# Substitutions in a minibinder against a Cupriavidus DUF2188 protein

The surface this binder covers, on a DUF2188 domain-containing protein from Cupriavidus, consists of one face of a helix and the strands beside it. Leucine, valine and alanine side chains form a hydrophobic patch on the helix, with charged and polar residues around it.

Target sequence: MTAPNIHVVLTAHNGWAVEVEGTDGATSHYPSLLEAVAAGEQKARLDGVELFIHGEDGAVRRHHDFRAKD

Starting minibinder, 82 residues: SAERRLMREIRRLARTEPDSRRFADSAFNRLHAFFARRLDRAEEQGASAAELDAIEDRFLDVLQIVYDFIDREIARRRARAQ

Co-folded model of the target and the binder:
């Protein structure tokens, strides 16, 4: 079992959320993209998983892979 | 040119921080602090929503550049360890 990937998404009320895959909407909320990305990036790097940063249309705008390659 | 200074700092981290996880974390922290200050300053000066959006869009562009650099440096370190 691998650790879940991390997503940064825009919320309905002008905020941003860091969502962990497979946690049924468990989220941490942030007032800005920069704060959400900081938190999401830290978690993805520590867990060694992928980070997906989503735009307003739900499409992935940026992706970074922190998984070990070996 | 302020972005050039940011990139110079990140390149210095590649030379001075041998732990790849700490290098990546520190590089990102530099990037985040740089754009957070730009957003704070713009808000203090009364920037429009469009101006703030432009700063965030630039953050995402530079974020990709920094991640590409981090990936290349980590790959270089792995090759050197052989």
């Amino acid at each position: 079992m691998t650790a879940p990937n991390i997503h940064v998404v825009l919320t309905a009320h002008n905020g941003w959320a860091v969502e962990v895959e497979g946690t049924d909407g468990a989220t941490s909320h942030y007032p800005s993209l920069l704060e959400a990305v900081a938190a999401g990036e830290q978690k993805a790097r520590l867990d060694g998983v992928e980070l997906f940063i989503h735009g307003e249309d739900g499409a992935v705008r940026r992706h970074h892979d922190f998984r070990a390659k070996d | 040119s302020a972005e050039r200074r940011l990139m110079r700092e990140i390149r210095r981290l590649a030379r001075t921080e041998p732990d790849s996880r700490r290098f990546a974390d520190s590089a990102f922290n530099r990037l985040h602090a740089f754009f957070a200050r730009r957003l704070d300053r713009a808000e203090e000066q009364g920037a429009s929503a469009a101006e703030l959006d432009a700063i965030e869009d630039r953050f995402l562009d530079v974020l990709q550049i920094v991640y590409d650099f981090i990936d290349r440096e980590i790959a270089r370190r792995r090759a050197r360890a052989q």

All structures and binding effects described here are computed, not measured.

The starting binder presents its second and third helices. Its Phe28, His32, Leu39 and Phe59 lie against the target's helix around Leu34, Val37 and Ala38, while its Asp57, Asp61 and Asp71 reach the target's Arg61, Arg62 and His64. Each round modifies the template, meaning the best design so far, and only an improvement replaces it.

## Round 1: F59V

With F59V, computed binding goes down. The binder's Phe59, on helix 3, rests against the target's Leu34 and Val37, and the valine variant cannot be placed reliably. Valine is still hydrophobic, but probably too short to cover this patch as the ring does.

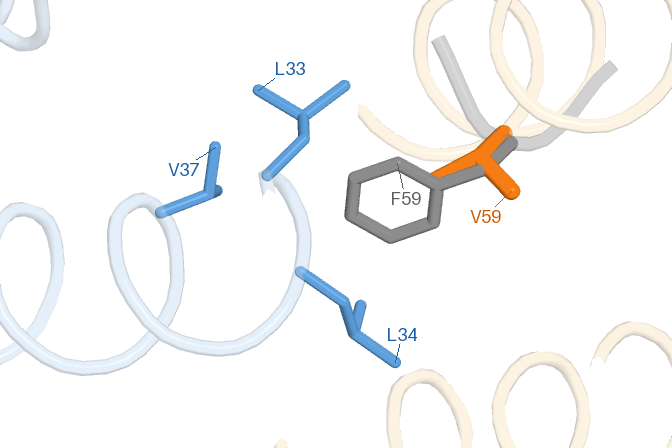
F59V beside the target's Leu33, Leu34 and Val37, with the old side chain gray, the new one orange and target residues blue. Throughout, dashed lines are the polar contacts of just the one model drawn; the text follows the consensus of the predictions, so the two can differ.

## Round 2: L63R

L63R leaves predicted binding about the same. On helix 3, the binder's Leu63 only grazes the target's Val37 and Ile53, whereas arginine lies against the target's Val37, Glu41 and His64 and hydrogen-bonds to that histidine. The binder's Tyr67 gains a hydrogen bond too, but its Phe28 and His32 each lose some packing, which may cancel the benefit.

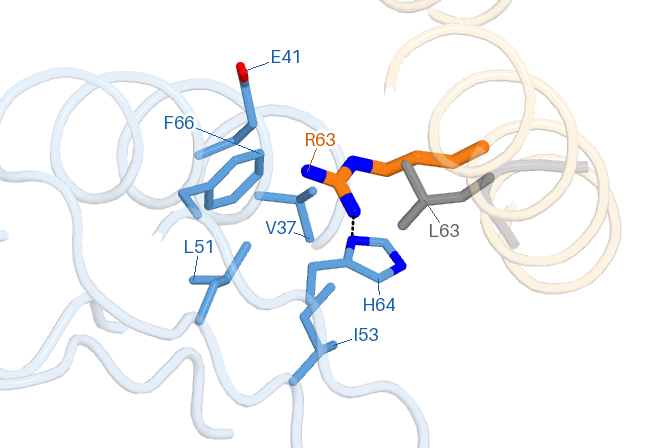
L63R with the target's Val37, Glu41, Ile53 and His64.

## Round 3: Y67R

Y67R makes no appreciable difference to computed binding. The binder's Tyr67, on helix 3, leans on the target's Glu41 and His64. Arginine instead forms a salt bridge with that glutamate and touches the target's Phe66. Charged groups must shed water to pair, so the bridge may be worth no more than the packing it replaces.

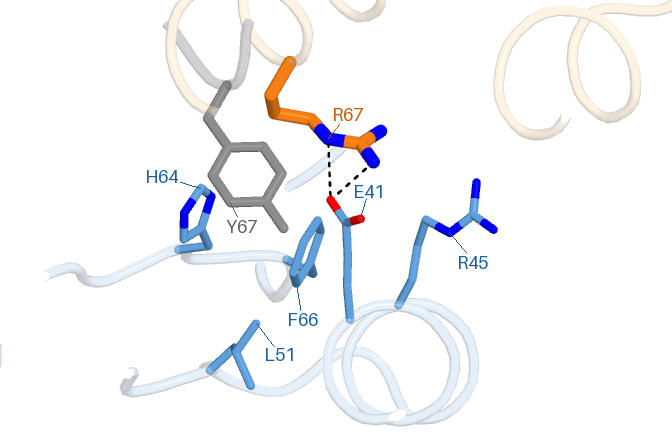
Y67R near the target's Glu41, His64 and Phe66.

## Round 4: H32V

The H32V variant is predicted to bind about as well as the template. From helix 2, the binder's His32 contacts the target's Leu34 and Ala38, and valine keeps only Leu34. Meanwhile the binder's Leu63 picks up the target's His64. The imidazole appears dispensable in this setting.

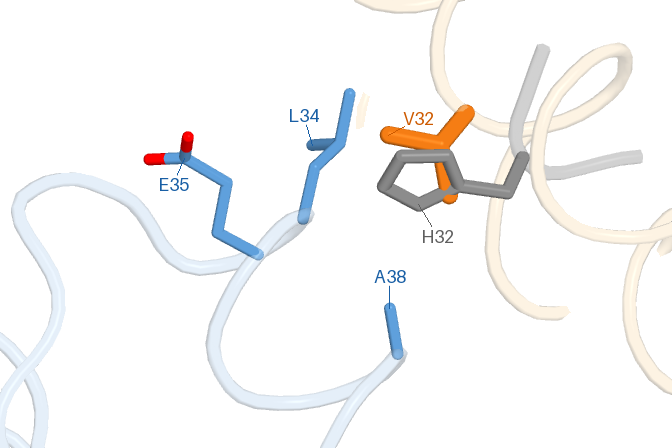
H32V opposite the target's Leu34, Glu35 and Ala38.

## Round 5: D61L

Computed binding holds steady with D61L. The binder's Asp61, on helix 3, forms a salt bridge with the target's Arg62, which leucine merely brushes. That ion pair seems to contribute little on balance.

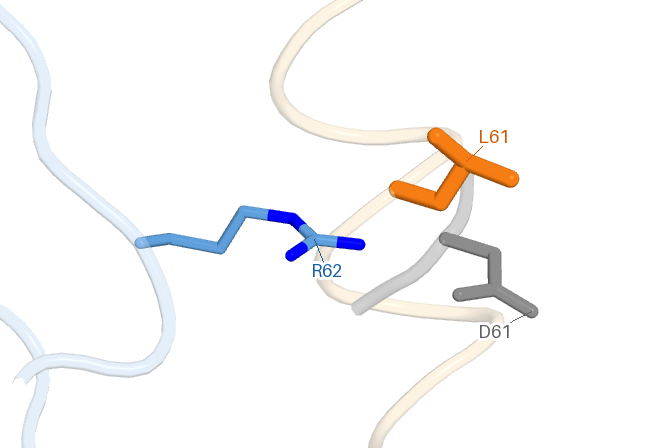
D61L beside the target's Arg62.

## Round 6: F59I

F59I gives a poorer predicted binder. Where the binder's Phe59 covers the target's Leu34 and Val37, isoleucine yields no dependable model of the complex. Together with valine, this suggests that hydrophobicity is insufficient here and that the reach or flat face of the ring matters.

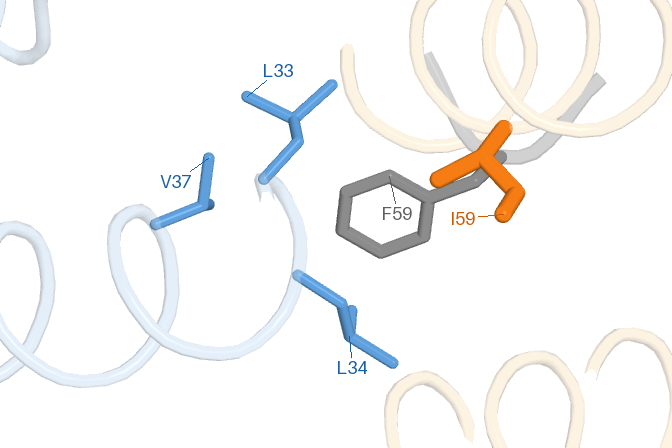
F59I with the target's Leu33, Leu34 and Val37.

## Round 7: E56W

E56W is predicted to diminish binding. The binder's Glu56, on helix 3, only skims the target's Leu33, and the variant's placement is uncertain. The bulky indole might crowd the interface, but so slight an original contact does not explain the loss.

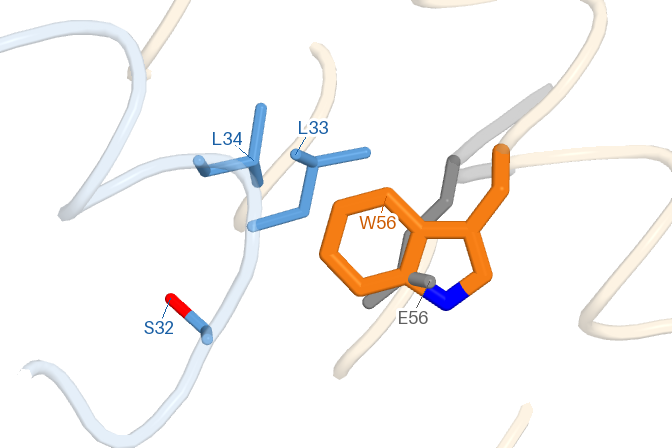
E56W near the target's Ser32, Leu33 and Leu34.

## Round 8: Y67H

With Y67H, computed binding goes up, and this variant becomes the template. The binder's Tyr67 lies against the target's Glu41 and His64, while histidine settles against the target's His64 and Phe66. Elsewhere, the binder's Phe28 gains the target's Arg45, its Leu63 gains the target's His64, and its His32 shifts from the target's Leu34 to Val37.

Arginine also reaches Phe66 in round 3, without benefit, so that contact alone is an unlikely explanation. The more compact histidine may let the helices seat better than either larger residue does.

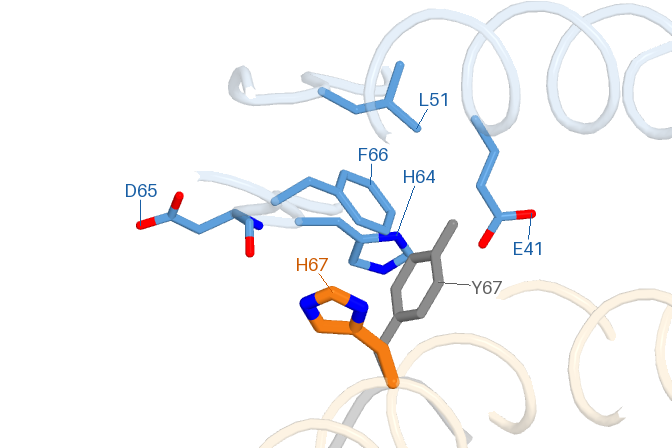
Y67H among the target's Glu41, His64 and Phe66.

## Round 9: D25Y + F28R + F59V

D25Y + F28R + F59V makes a far poorer predicted binder. On the template's helix 2, Asp25 pairs with the target's Arg45 and Phe28 rests on the target's Glu41 and Arg45. The variant lacks that acid and both interface phenylalanines, and has no trustworthy bound arrangement. F59V is unfavorable alone, but the shares of the other substitutions cannot be separated.

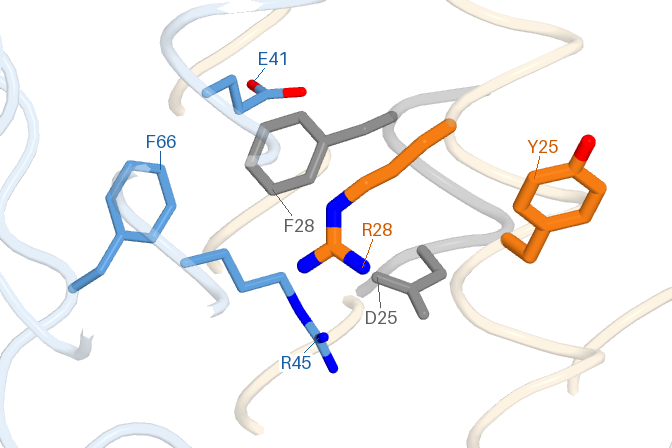
F28R and D25Y with the target's Glu41, Arg45 and Phe66.

## Round 10: F28Y + A36Y + F59R

Computed binding drops sharply with F28Y + A36Y + F59R. The binder's ring at 28 gains a hydroxyl, its Ala36 on helix 2 grows much larger beside the target's Leu34, and a charge replaces its Phe59. No reliable complex emerges. Arginine facing the target's Leu34 and Val37 is a plausible liability, though it is not tested alone.

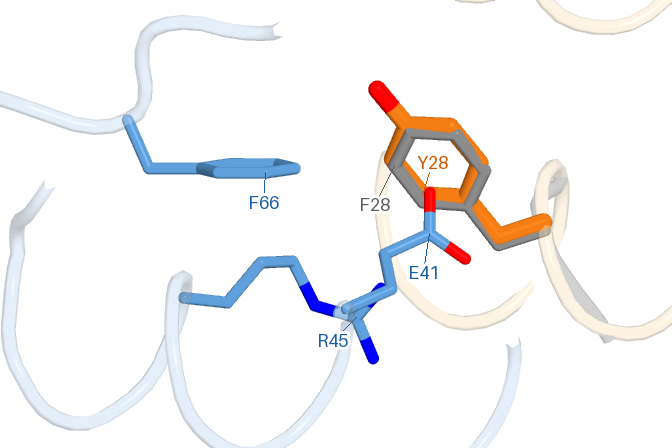
F28Y, with the variant laid onto the earlier design's pose, near the target's Glu41, Arg45 and Phe66.

## Round 11: D25M + A36G + R78E

D25M + A36G + R78E is predicted to diminish binding. The template's Asp25 and Arg78 form salt bridges with the target's Arg45 and Asp70, respectively, and Arg78 also hydrogen-bonds to the backbone of the target's Lys69. Methionine removes a charge, glutamate reverses one, and glycine tends to loosen a helix. Any could contribute, and the variant's contacts are too uncertain to say which.

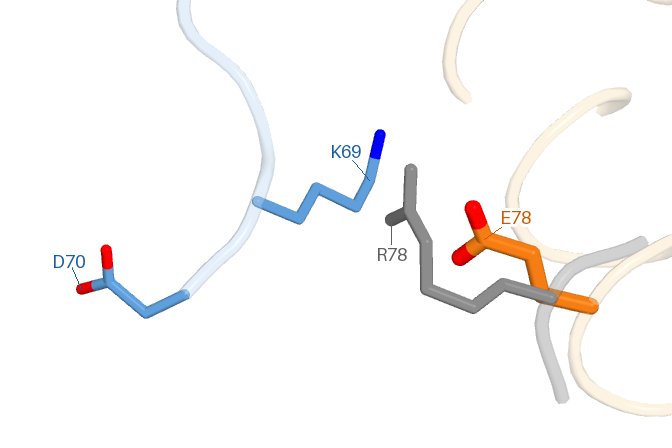
R78E beside the target's Lys69 and Asp70.

## Round 12: L39I + F59I + L60S

With L39I + F59I + L60S, computed binding goes down steeply. The binder's Leu39 and Phe59 share the target's Leu34, while its Leu60, on helix 3, sits among the target's Leu33, Ile53 and Arg62. The variant finds no convincing position. Serine and the β-branched isoleucines probably leave this hydrophobic center poorly filled, although only F59I has been tried separately.

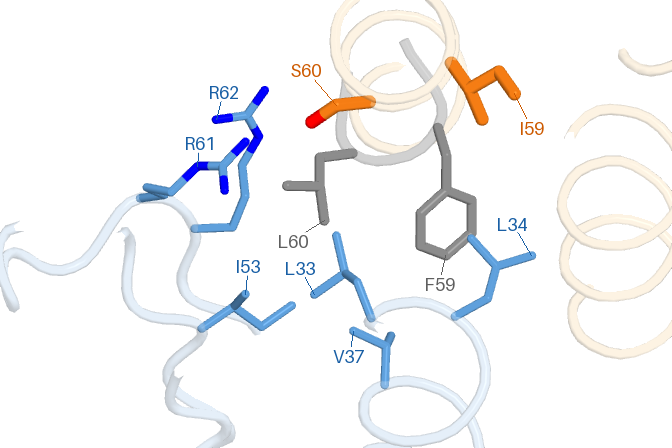
L60S and F59I, laid onto the earlier design's pose, with the target's Leu33, Leu34, Val37 and Ile53.

## Round 13: A24Q

Predicted binding is essentially unchanged by A24Q. The binder's Ala24, on helix 2, has no consistent partner, and glutamine just reaches the target's Arg45, apparently too lightly to matter.

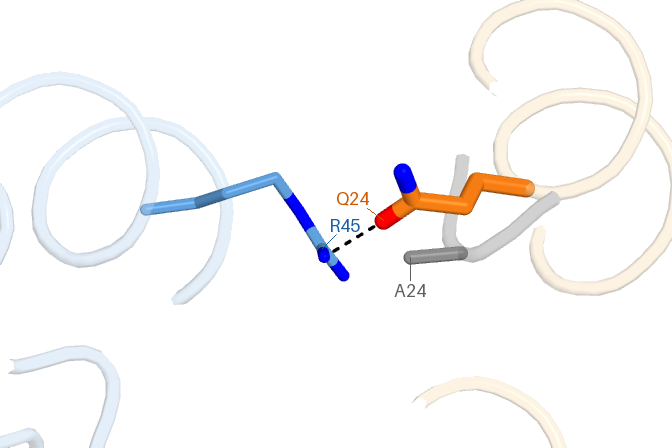
A24Q near the target's Arg45.

## Round 14: S26L + E44R + H67R

The S26L + E44R + H67R variant is a poorer predicted binder. Binder positions 26 and 44, on helix 2, make no lasting target contact before or after. At 67, arginine trades packing against the target's His64 and Phe66 for a salt bridge with its Glu41. The binder's Phe28 loses the target's Arg45, and its His32 slips from the target's Val37 and Ala38 to Leu34. This partial reversal of round 8 points toward H67R, though indirect effects of the others remain possible.

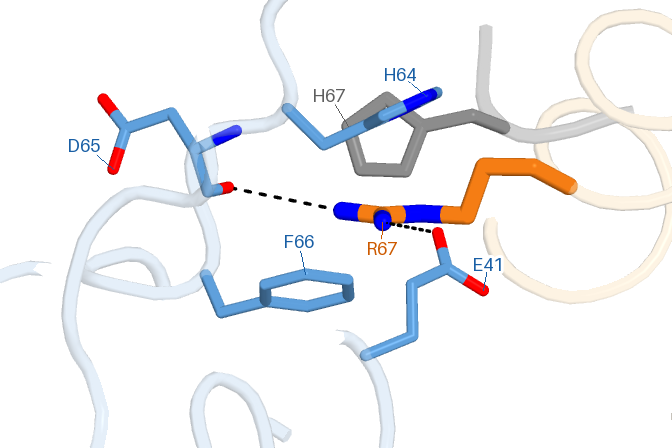
H67R with the target's Glu41, His64 and Phe66.

## Round 15: L39H

L39H neither raises nor lowers computed binding appreciably. Leucine and histidine at this helix 2 position both rest against the target's Leu34, so the site seems to tolerate a more polar side chain.

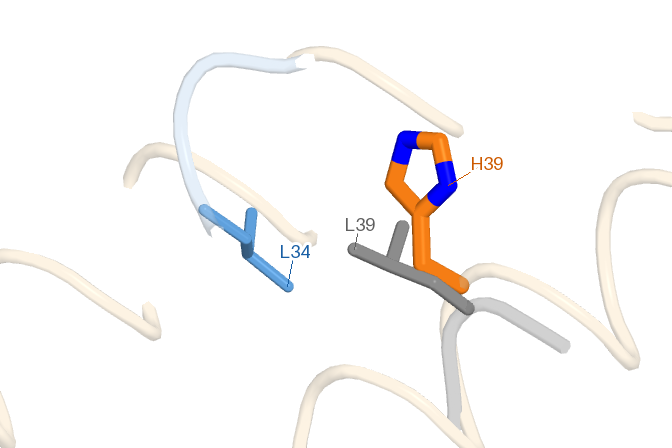
L39H beside the target's Leu34.

## Round 16: D25V + L60F + R78Y

D25V + L60F + R78Y is predicted to diminish binding greatly. The binder gives up the charges that pair with the target's Arg45 and Asp70, and a ring replaces the leucine fitted against the target's Leu33 and Ile53. Lost ion pairs and crowding are both plausible, but no credible complex is available to distinguish them.

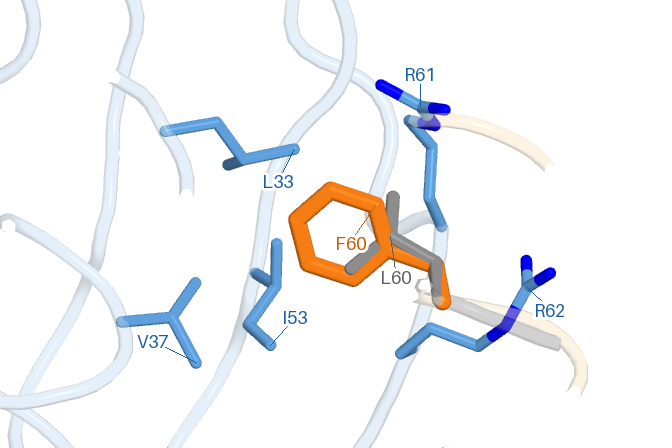
L60F, laid onto the earlier design's pose, among the target's Leu33, Val37, Ile53 and Arg62.

## Round 17: A36I

With A36I, computed binding stays about level. Isoleucine, like alanine, makes only glancing contact with the target's Leu34, and the binder's His32 loses the target's Val37. The extra bulk apparently buries little useful surface.

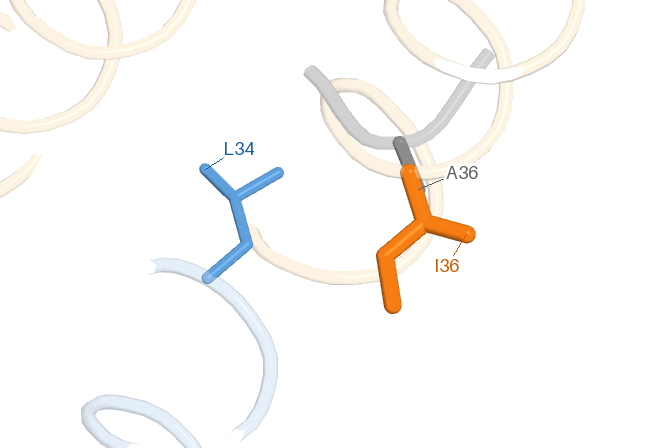
A36I near the target's Leu34.

## Round 18: R21E + A24Q + L39Y

R21E + A24Q + L39Y is predicted to boost binding greatly, and all three join His67 in the template. On helix 2, the binder's Arg21 grazes the target's Arg45 and Leu46, whereas glutamate has no persistent contact. The new Gln24 lies against the target's Arg45, and Tyr39 meets the target's Ser32 where leucine contacts Leu34.

The binder's Phe28 exchanges the target's Arg45 for Val37. Its His32 moves from the target's Val37 to Leu34 and hydrogen-bonds to Glu35, and its Leu63 leaves the target's His64. Reversing a positive charge near the target's Arg45 may ease repulsion, while tyrosine may extend the covered surface. A24Q alone is neutral and the others are not isolated, so the credit belongs to the combination.

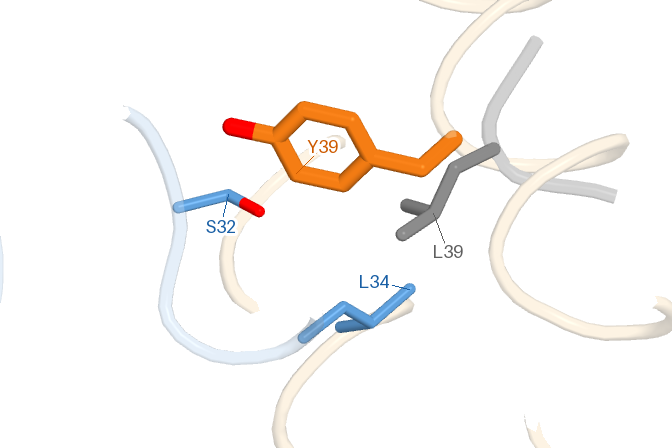
L39Y with the target's Ser32 and Leu34.

## Round 19: F28W

F28W yields a far poorer predicted binder. The binder's Phe28 lies on the target's Val37, Ala38 and Glu41, whereas tryptophan sits toward Glu41, Arg45 and Phe66. The binder's Gln24 loses the target's Arg45, and its His32 loses both packing and a backbone hydrogen bond with the target's Leu34. New packing by the binder's His32, Leu63 and His67 does not compensate. The indole is probably too large for the spot over the target's Ala38.

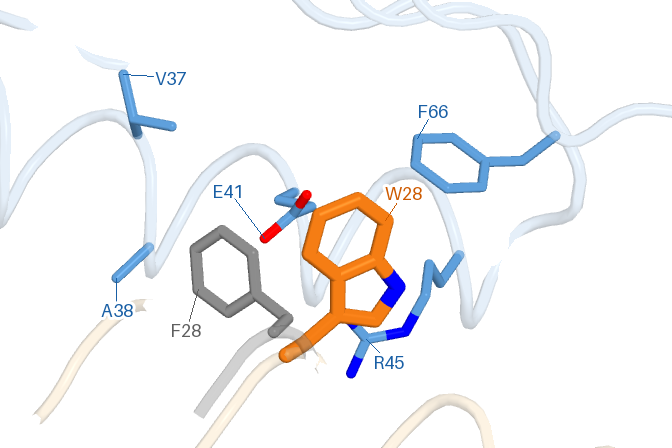
F28W among the target's Val37, Ala38, Glu41, Arg45 and Phe66.

## The resulting design: R21E + A24Q + L39Y + Y67H

The best design is that of round 18, a far better predicted binder than the start, with a confidently modelled interface.

Final sequence: SAERRLMREIRRLARTEPDSERFQDSAFNRLHAFFARRYDRAEEQGASAAELDAIEDRFLDVLQIVHDFIDREIARRRARAQ

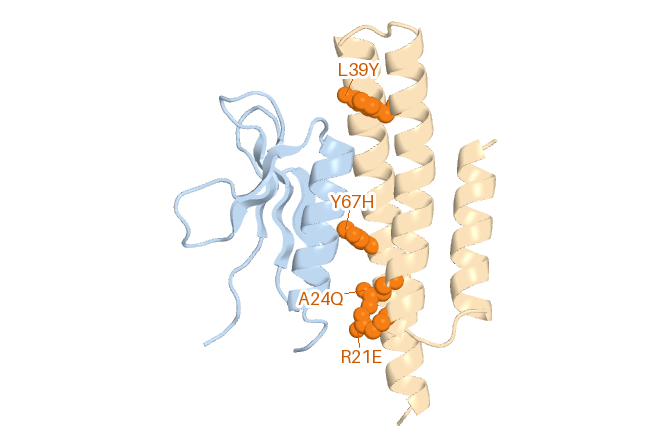
The whole final complex, with the target pale blue, the binder pale orange and the side chains that differ from the start as orange spheres.

## What this target wants from a binder

The predictions favor a closely fitted hydrophobic center: binder Phe59 on the target's Leu34 and Val37, and binder Phe28 on the target's Val37, Ala38 and Glu41. The binder's Leu60, against the target's Leu33 and Ile53, also looks worth keeping, though it is only changed in combinations. At binder position 67, histidine is favored over tyrosine and probably arginine. In the final model it contacts the target's His64 and hydrogen-bonds to its Glu41.

At the rim, the predictions favor binder Glu21, Gln24 and Tyr39 as a set. The final model also retains the binder's Asp25, Asp57 and Asp71 opposite the target's Arg45, Arg61 and His64, although their individual value is untested. Binder positions 32, 36, 61 and 63 tolerate the single substitutions tried on earlier templates, without gain.

The changes to avoid are β-branched residues at binder position 59, tryptophan at 28 or 56, and combinations that strip several established contacts at once. An added salt bridge or hydrogen bond is not by itself enough to raise predicted binding.